The target is a gamma carbonic anhydrase family protein.

Target sequence: MIFPFKNKKPRIHPSAFVALGAQVIGDVKLDKGVSVWFSSVLRGDIAAIRVGEGTNIQDGCVIHVDADKPCVLKKWIVMGHQATAHACTVEDGVLIGIGARILSGAHVGAYSLIGAGALVLENARIPERSLVLGVPGRVARRLTSREVAAQISAARRYVALAAVYKKYLG

Starting nanobody, numbered sequentially rather than by an antibody scheme: QVQLVESGGGLVQVGGSLRLSCVVSGSDVDIFIIGWYRQAPGKRREMVADIFTKGSTEYAGSVKGRFTISRDNAKKTSYLQMNNVKPEDTGVYYCRLVSFYNYWGQGTQVTVSS

Predicted structure:
């Protein structure tokens, strides 16, 4: 369901896919090729949510904000099933693992991999190309170019898959 | 459409130097990685060097310290400076662009003569 909050309504590029059962509320912008999958909640009520080109928000994800702290997901991000992004900034080509949590004020540098179930604490600054594991999340190593290319390929596959779903589910 | 055109290949003597260029042209696309790969006869294509949009680099162990990758964003060009070349550096060198899709150039032959 897509609906406004106060005088702000979602702005969704025509090529974007929003699955049945996903909730997109208020000041949310979804750029071209974005997909929001089943049962995800993007609630842009007290600040903005911005989702860049080609990013996928997989099933059961939650994106929320804080007062004066928007949530910004840049381009070609993979946000794995049941992950949470809360009032944070995530740069291009990041993979957010299944069930990972990224807390308010965190900044995740480009091409990083947040491991499944990892917890990125408030105001954390994750350098680019970082593999982050654990609770609390810690940088374990740098990613190779091959690993980064694989992450981008995963985002591309989701764009293609979303186009198939959009054709059949409308 | 995105096109990658390599140049600068040729014959080089052992211990010599050669500079390869890759020009990216066509549609405006997000570029994450520009890299160089090579393929010797009977071998699989292998990574030589990669440069990320923000300037960080990665090299194959066999070329580290001898080869340098760089980019000129204004010219949409990547360079591979090959120094102190060895016979095992012989092969076809391909430019690769990692964007939304992977793009490859046609390749340029480098032959190291003993």
């Amino acid at each position: 369901m897509i609906f406004p909050f106060k005088n702000k309504k979602p702005r969704i590029h025509p090529s974007a896919f929003v699955a049945l059962g996903a909730q997109v509320i208020g000041d949310v912008k979804l750029d071209k090729g974005v997909s929001v999958w089943f049962s995800s909640v993007l609630r842009g009520d007290i600040a903005a949510i911005r989702v860049g080109e080609g990013t996928n928000i997989q099933d059961g994800c939650v994106i929320h904000v804080d007062a004066d702290k928007p949530c910004v997901l840049k381009k070609w991000i993979v946000m794995g099933h049941q992950a949470t992004a809360h009032a944070c900034t995530v740069e291009d080509g990041v993979l957010i693992g299944i069930g990972a949590r990224i807390l308010s004020g965190a900044h995740v540098g480009a091409y990083s991999l947040i491991g499944a179930g990892a917890l990125v604490l408030e105001n954390a600054r994750i350098p680019e190309r970082s593999l982050v594991l654990g609770v609390p999340g810690r940088v374990a190593r740098r990613l190779t170019s091959r690993e980064v290319a694989a992450q981008i390929s995963a985002a591309r596959r989701y764009v293609a898959l979303a186009a198939v779903y959009k054709k059949y589910l409308g | 459409q995105v096109q990658l055109v390599e140049s600068g290949g040729g014959l080089v003597q052992v211990g010599g130097s050669l500079r390869l260029s890759c020009v990216v042209s066509g549609s405006d696309v997000d570029i994450f990685i520009i890299g160089w790969y090579r393929q010797a006869p009977g071998k699989r294509r292998e990574m030589v060097a990669d440069i990320f949009t923000k300037g960080s680099t990665e090299y194959a162990g066999s070329v580290k310290g001898r080869f340098t990758i760089s980019r000129d964003n204004a010219k949409k060009t990547s360079y591979l400076q090959m120094n102190n070349v060895k016979p095992e550096d012989t092969g076809v060198y391909y430019c690769r662009l990692v964007s939304f899709y992977n793009y490859w150039g046609q390749g340029t032959q480098v032959t190291v003569s003993s």

All structures and binding changes described here come from computation, and none has been measured in the lab.

## Mutant 1: D50Y + T53I

The starting nanobody is the first baseline. In its CDR2, Asp50 hydrogen-bonds to target Ser145, while Thr53 grazes target Tyr111. D50Y + T53I is predicted to diminish binding sharply. The mutant has no reliable bound structure, so crowding by the large ring at position 50 is only a possible cause.

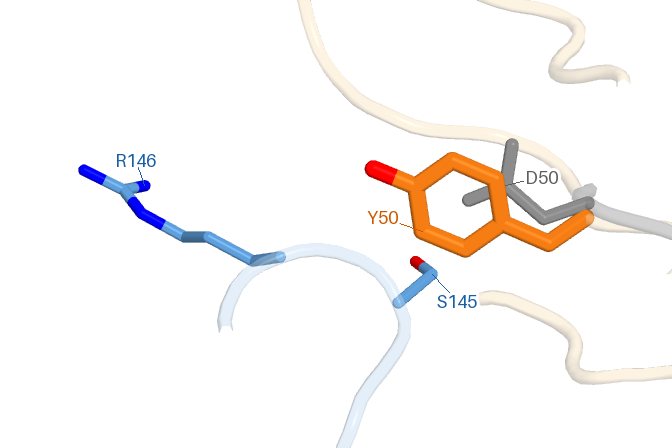
D50Y is laid onto the earlier pose near target Ser145 and Arg146, with the old side chain gray, the new one orange and target residues blue. Dashes in these pictures mark polar contacts in a single prediction; the text counts only contacts that most of the models share.

## Mutant 2: S99Y + F100Y

In CDR3, Ser99 lightly touches target Ile152, and Phe100 rests against target Trp76, Arg156 and Val159. With tyrosine at both positions, computed binding goes down steeply. The complex is too uncertain to interpret, though the loop may lack room for the added bulk.

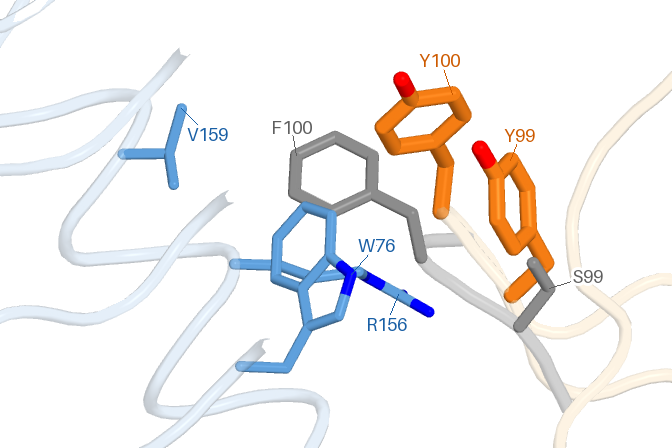
S99Y and F100Y are shown with target Trp76, Arg156 and Val159.

## Mutant 3: F52L + S99M

Phe52 of CDR2 lies against target Tyr111, Arg129, Ser145 and Val148, whereas Ser99 sits at the fringe of the interface. F52L + S99M brings a large drop in computed binding. No dependable pose emerges, but leucine plausibly cannot cover the surface that a flat ring spans.

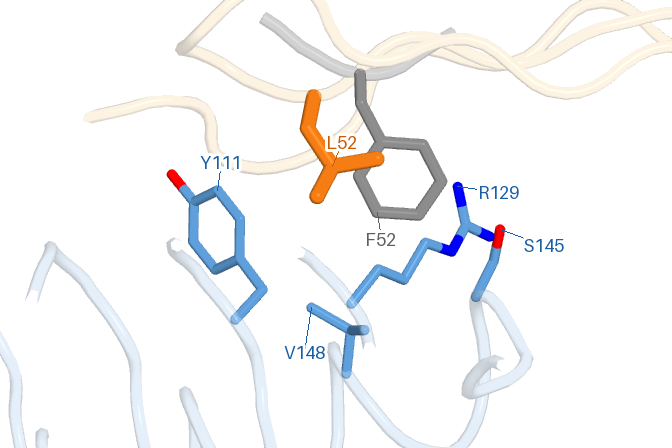
F52L is shown with target Tyr111, Arg129, Ser145 and Val148.

## Mutant 4: D50I + R96Y

This mutant replaces Asp50, a partner of target Ser145, and CDR3's Arg96, which just reaches target Ala149. The pair is predicted to diminish binding greatly. Its placement on the target is uncertain, although isoleucine clearly has no side-chain group that could keep the hydrogen bond.

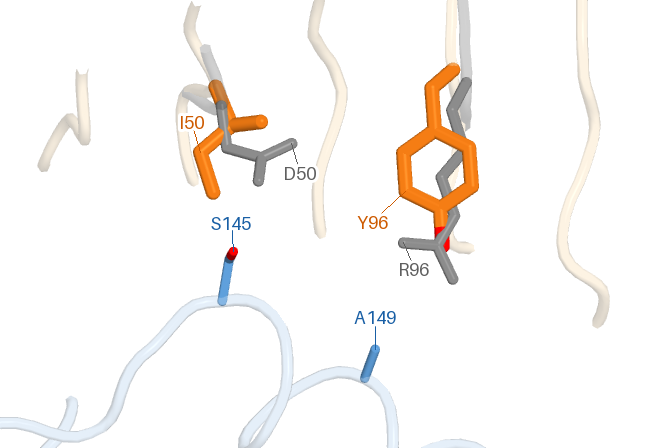
D50I and R96Y appear beside target Ser145 and Ala149.

## Mutant 5: S56Y + E58Y

In CDR2, Ser56 hydrogen-bonds to target Arg129. Glu58 forms a salt bridge with that arginine and hydrogen-bonds to both the backbone and side chain of target Ser145. Computed binding goes far down with two tyrosines here, and no trustworthy pose is found. Bulky rings probably fit this polar network poorly.

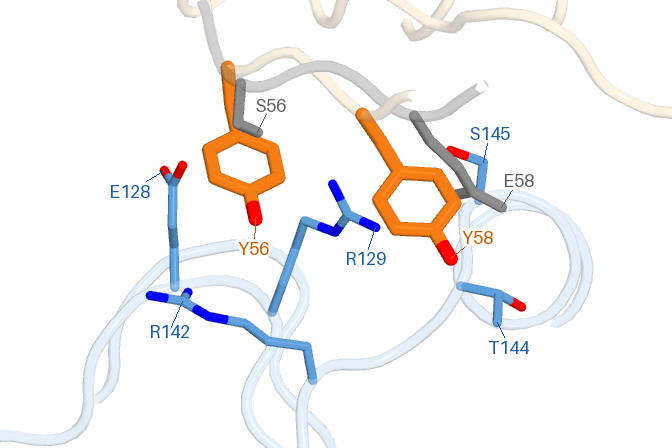
S56Y and E58Y are shown with target Glu128, Arg129, Arg142, Thr144 and Ser145.

## Mutant 6: F100V + N102E

Besides its ring contacts, Phe100 makes a backbone hydrogen bond to target Arg156, which the nanobody's Asn102 only brushes. F100V + N102E is predicted to boost binding greatly and becomes the baseline.

Val100 keeps that bond and still rests on target Trp76 and Arg156, but no longer reaches target Val159. Glu102 has no stable partner, and Glu58 loses its salt bridge. These contacts do not explain the gain. Valine may fit more easily, or the added negative charge may suit the nearby arginine.

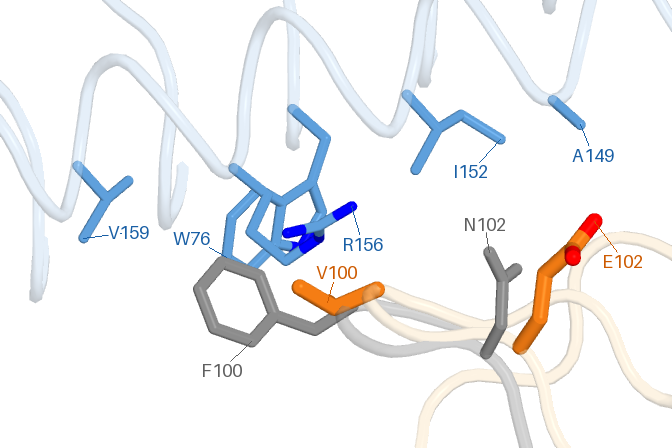
F100V and N102E are shown with target Trp76, Ala149, Ile152, Arg156 and Val159.

## Mutant 7: D30W + Y101Q

Asp30 of CDR1 forms a salt bridge with target Lys75 and a hydrogen bond with target Trp76, despite lying near the like-charged target Glu53. Tyr101 of CDR3 leans on target Arg156. With D30W + Y101Q, computed binding goes down sharply.

Trp30 lies against target Glu53 and Lys75, and Gln101 hardly reaches the arginine. The lost polar bonds and ring contact apparently outweigh any relief of charge repulsion.

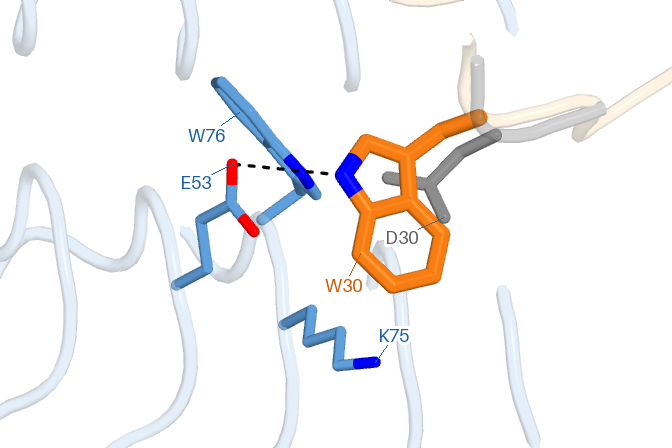
D30W is shown with target Glu53, Lys75 and Trp76.

## Mutant 8: V98M + V100W

Here two CDR3 valines grow larger: Val98, which touches target Ala149, and Val100, beside target Trp76 and Arg156. A large fall in computed binding follows.

Met98 keeps its contact, and Trp100 additionally reaches target Ile152, Ala155 and Val159. However, the nanobody's Asp30 and Thr53 lose hydrogen bonds to target Trp76 and Tyr111, respectively. Extra bulk in one loop may unseat the others.

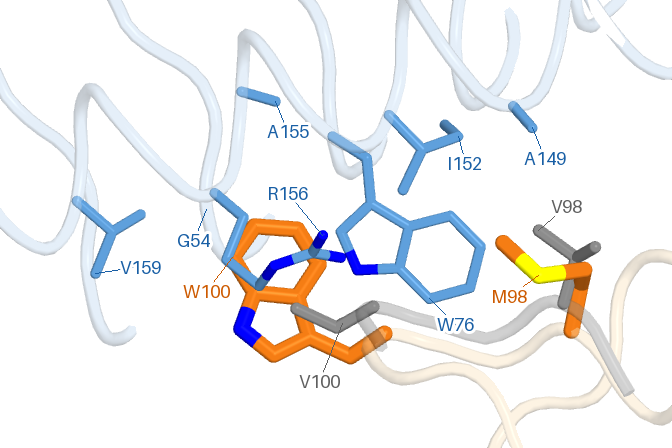
V98M and V100W appear with target Gly54, Trp76, Ala149, Ile152, Ala155, Arg156 and Val159.

## Mutant 9: V100I + Y101A

Val100 and Tyr101 both press against target Arg156. Changing them to isoleucine and alanine is predicted to diminish binding. Ile100 keeps the backbone hydrogen bond, but neither new side chain sits firmly against the arginine. That loss probably matters more than the return of the salt bridge from Glu58 to target Arg129.

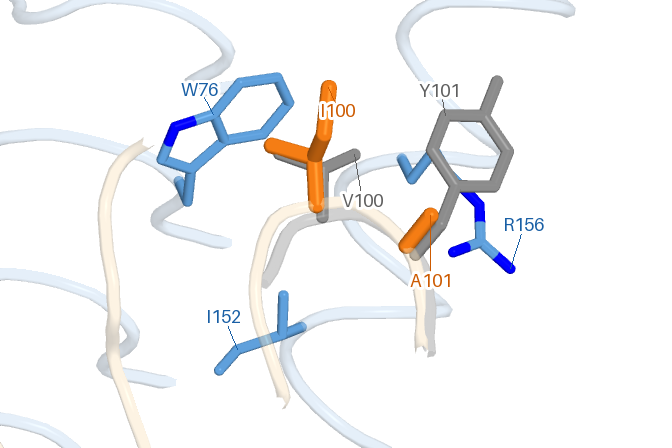
V100I and Y101A are shown with target Trp76, Ile152 and Arg156.

## Mutant 10: T53V + Y101V

In the current baseline, Thr53 hydrogen-bonds to target Tyr111, and Tyr101 covers target Arg156. Computed binding goes down when both become valine.

Val101 still contacts the arginine, but Val53 only skims the tyrosine. Valine has nearly threonine's shape without its hydroxyl, so the missing hydrogen bond is a likely contributor, alongside the missing ring at position 101.

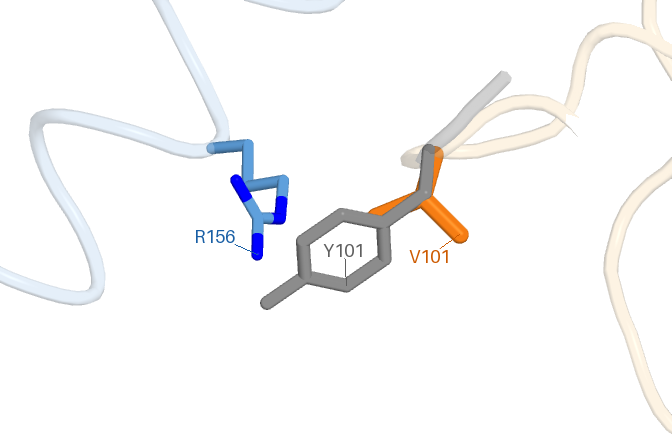
Y101V is shown beside target Arg156.

## Mutant 11: F52I + V100F

This mutant replaces Phe52, which spans target Tyr111, Arg129, Ser145 and Val148, and returns Val100, next to target Trp76, to phenylalanine. The combination is predicted to diminish binding severely.

Ile52 no longer reaches target Ser145 or Val148, and Asp30 loses its bonds to target Lys75 and Trp76. New salt bridges link Asp50 to target Arg129 and Glu58 to target Arg142, suggesting that the nanobody shifts into a poorer position.

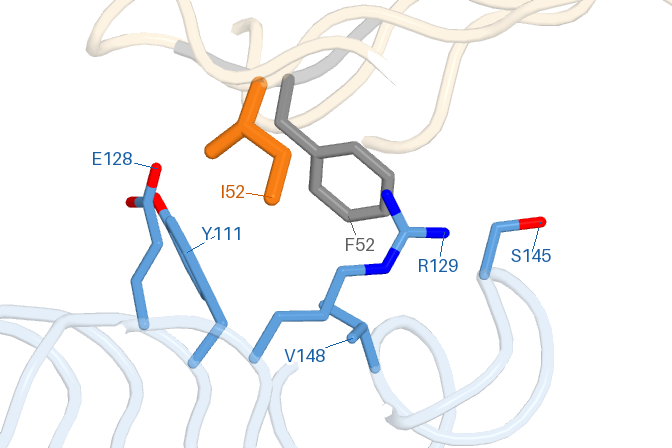
F52I is shown with target Tyr111, Glu128, Arg129, Ser145 and Val148.

## Mutant 12: S56T + E58T

Ser56 now hydrogen-bonds to target Glu128 and Arg129, while Glu58 engages target Thr144 and Ser145. Threonine at both sites sends computed binding down. Thr56 keeps only the bond to target Glu128, and Thr58 seems too short to reach target Ser145. Asp30 also loses its hydrogen bond to target Trp76.

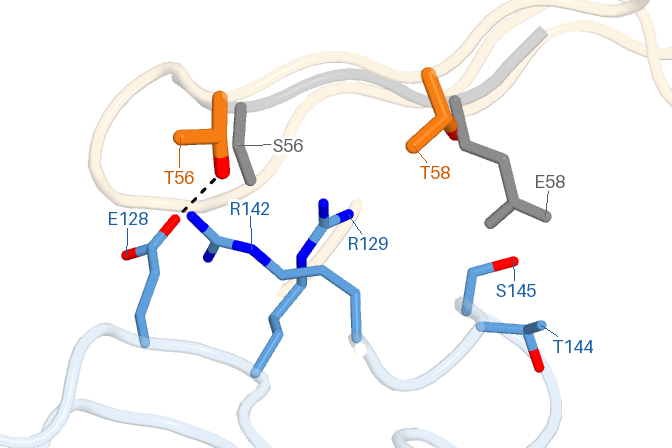
S56T and E58T appear with target Glu128, Arg129, Arg142, Thr144 and Ser145.

## Mutant 13: I34L + D50S

Ile34 of CDR1 has no lasting contact with the target, and Asp50 hydrogen-bonds to target Ser145. With I34L + D50S, computed binding goes up, and both mutations enter the baseline.

Ser50 preserves that bond with a smaller, neutral group, which may cost less to shield from water. Leu34 stays off the target but could help indirectly. Asp30's hydrogen bond to target Trp76 disappears, so it seems dispensable.

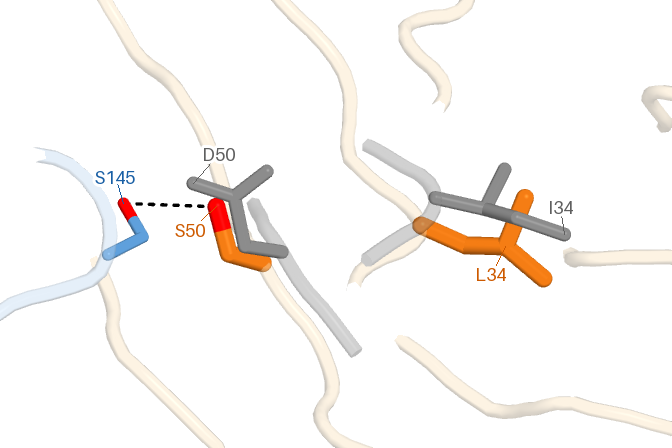
I34L and D50S are shown with target Ser145.

## Mutant 14: F32P + Y101K

Phe32 of CDR1 nestles among target Trp76, Tyr111 and Ile152, and Tyr101 rests on target Arg156. Replacing both rings is predicted to diminish binding greatly.

Pro32 touches only target Tyr111, and Lys101 has no stable partner, perhaps because the arginine repels it. Asp30's salt bridge and Phe52's contact with target Tyr111 also vanish, suggesting that the disruption spreads.

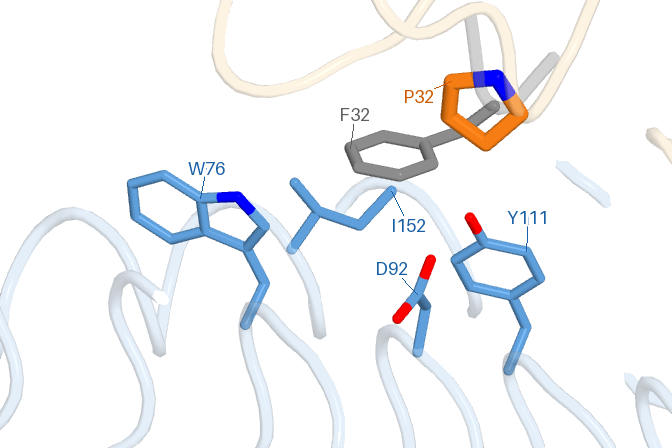
F32P is shown with target Trp76, Asp92, Tyr111 and Ile152.

## Mutant 15: K54N + Y101V

Lys54 of CDR2 lies along target Glu128, and Tyr101 along target Arg156. For K54N + Y101V, computed binding goes down steeply.

Asn54 gains a hydrogen bond to the glutamate and Val101 still touches the arginine, although Thr53 no longer sits snugly on target Tyr111. These changes hardly explain so large a drop. Y101V also appears in mutant 10, which casts suspicion on the loss of the ring.

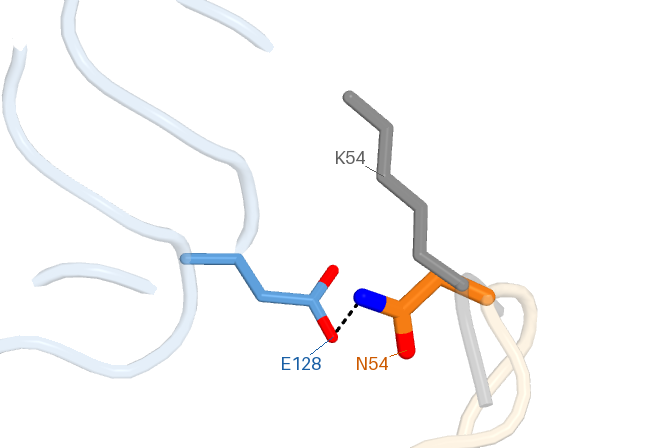
K54N is shown beside target Glu128.

## Mutant 16: T53V + E58N

Both replaced residues make hydrogen bonds, Thr53 to target Tyr111 and Glu58 to target Ser145. T53V + E58N is predicted to diminish binding sharply. No credible pose is available, but valine lacks the hydroxyl and asparagine may lack the reach to sustain those bonds.

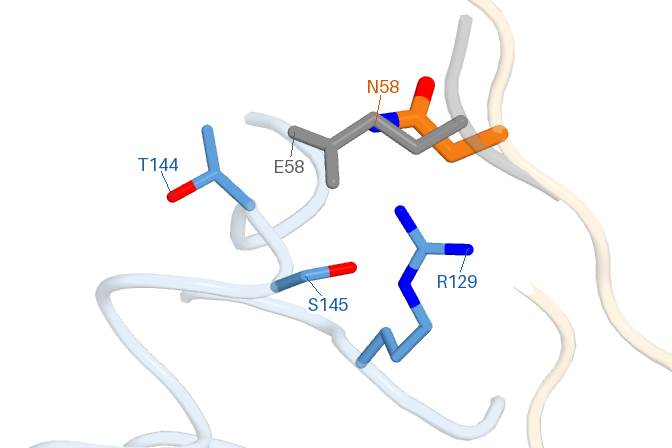
E58N is shown with target Arg129, Thr144 and Ser145.

## Mutant 17: T53F + Y101D

This mutant puts a ring in place of Thr53, the partner of target Tyr111, and an acid in place of Tyr101, beside target Arg156. Computed binding goes down. Phe53 makes only glancing contact, while Asp101 forms a salt bridge with the arginine. That charge pair apparently cannot repay the lost hydroxyl and tyrosine ring together.

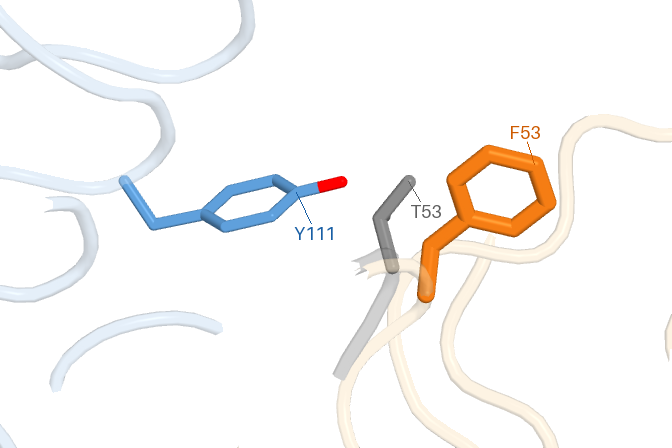
T53F is shown beside target Tyr111.

## Mutant 18: T53S + K54G

Two CDR2 neighbors shrink here: Thr53, bonded to target Tyr111, and Lys54, lying against target Glu128. The pair is predicted to boost binding and becomes the baseline.

Ser53 retains the hydrogen bond. The backbones of Gly54 and Ser56 now hydrogen-bond to target Glu128, and Phe32 gains contact with target Asp92. Smaller residues, with glycine's flexibility, may let the loop settle closer, though neither mutation is tested alone.

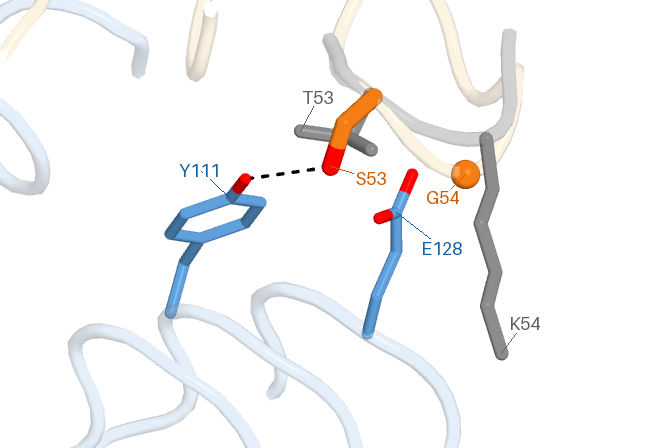
T53S and K54G are shown with target Tyr111 and Glu128.

## What the target wants from a binder

The best design is mutant 18, which carries I34L + D50S + T53S + K54G + F100V + N102E. It has a confidently modeled interface and is predicted to bind far better than the starting nanobody.

Final sequence: QVQLVESGGGLVQVGGSLRLSCVVSGSDVDIFILGWYRQAPGKRREMVASIFSGGSTEYAGSVKGRFTISRDNAKKTSYLQMNNVKPEDTGVYYCRLVSVYEYWGQGTQVTVSS

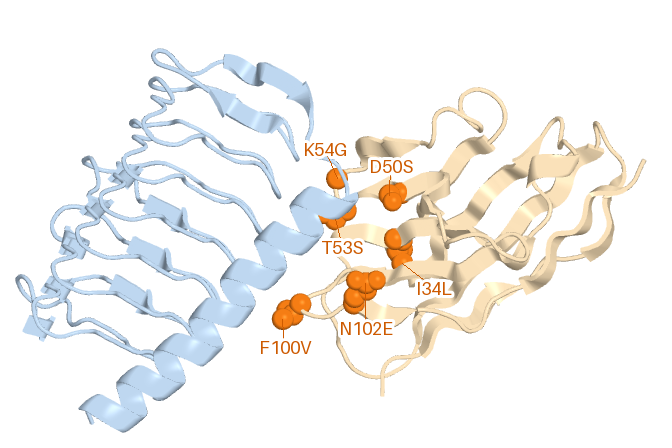
The final complex is shown with the target pale blue, the nanobody pale orange and the side chains that differ from the start as orange spheres.

Because every mutant pairs two mutations, preferences at single positions remain inferences. The predictions favor keeping three aromatic residues on the nanobody: Phe32 against target Trp76, Tyr111 and Ile152, Phe52 across target Tyr111, Arg129, Ser145 and Val148, and Tyr101 on target Arg156. Compact hydrophobic residues complete this surface, with Ile33 on target Val148, Val98 on target Ala149, and Val100 against target Trp76 and Arg156.

Elsewhere in CDR2, they favor small residues that make hydrogen bonds: Ser50 to target Ser145, Ser53 to target Tyr111, and Gly54 and Ser56 to target Glu128. Longer Glu58 reaches target Ser145, and in CDR1, Asp30 pairs with target Lys75.

The changes to avoid, by these predictions, are removing the three rings, placing hydrophobic or bulky side chains at positions 50, 53, 56 or 58, and enlarging residues 98 to 100. A new salt bridge or a broader contact does not ensure better computed binding when existing interactions are lost along the way.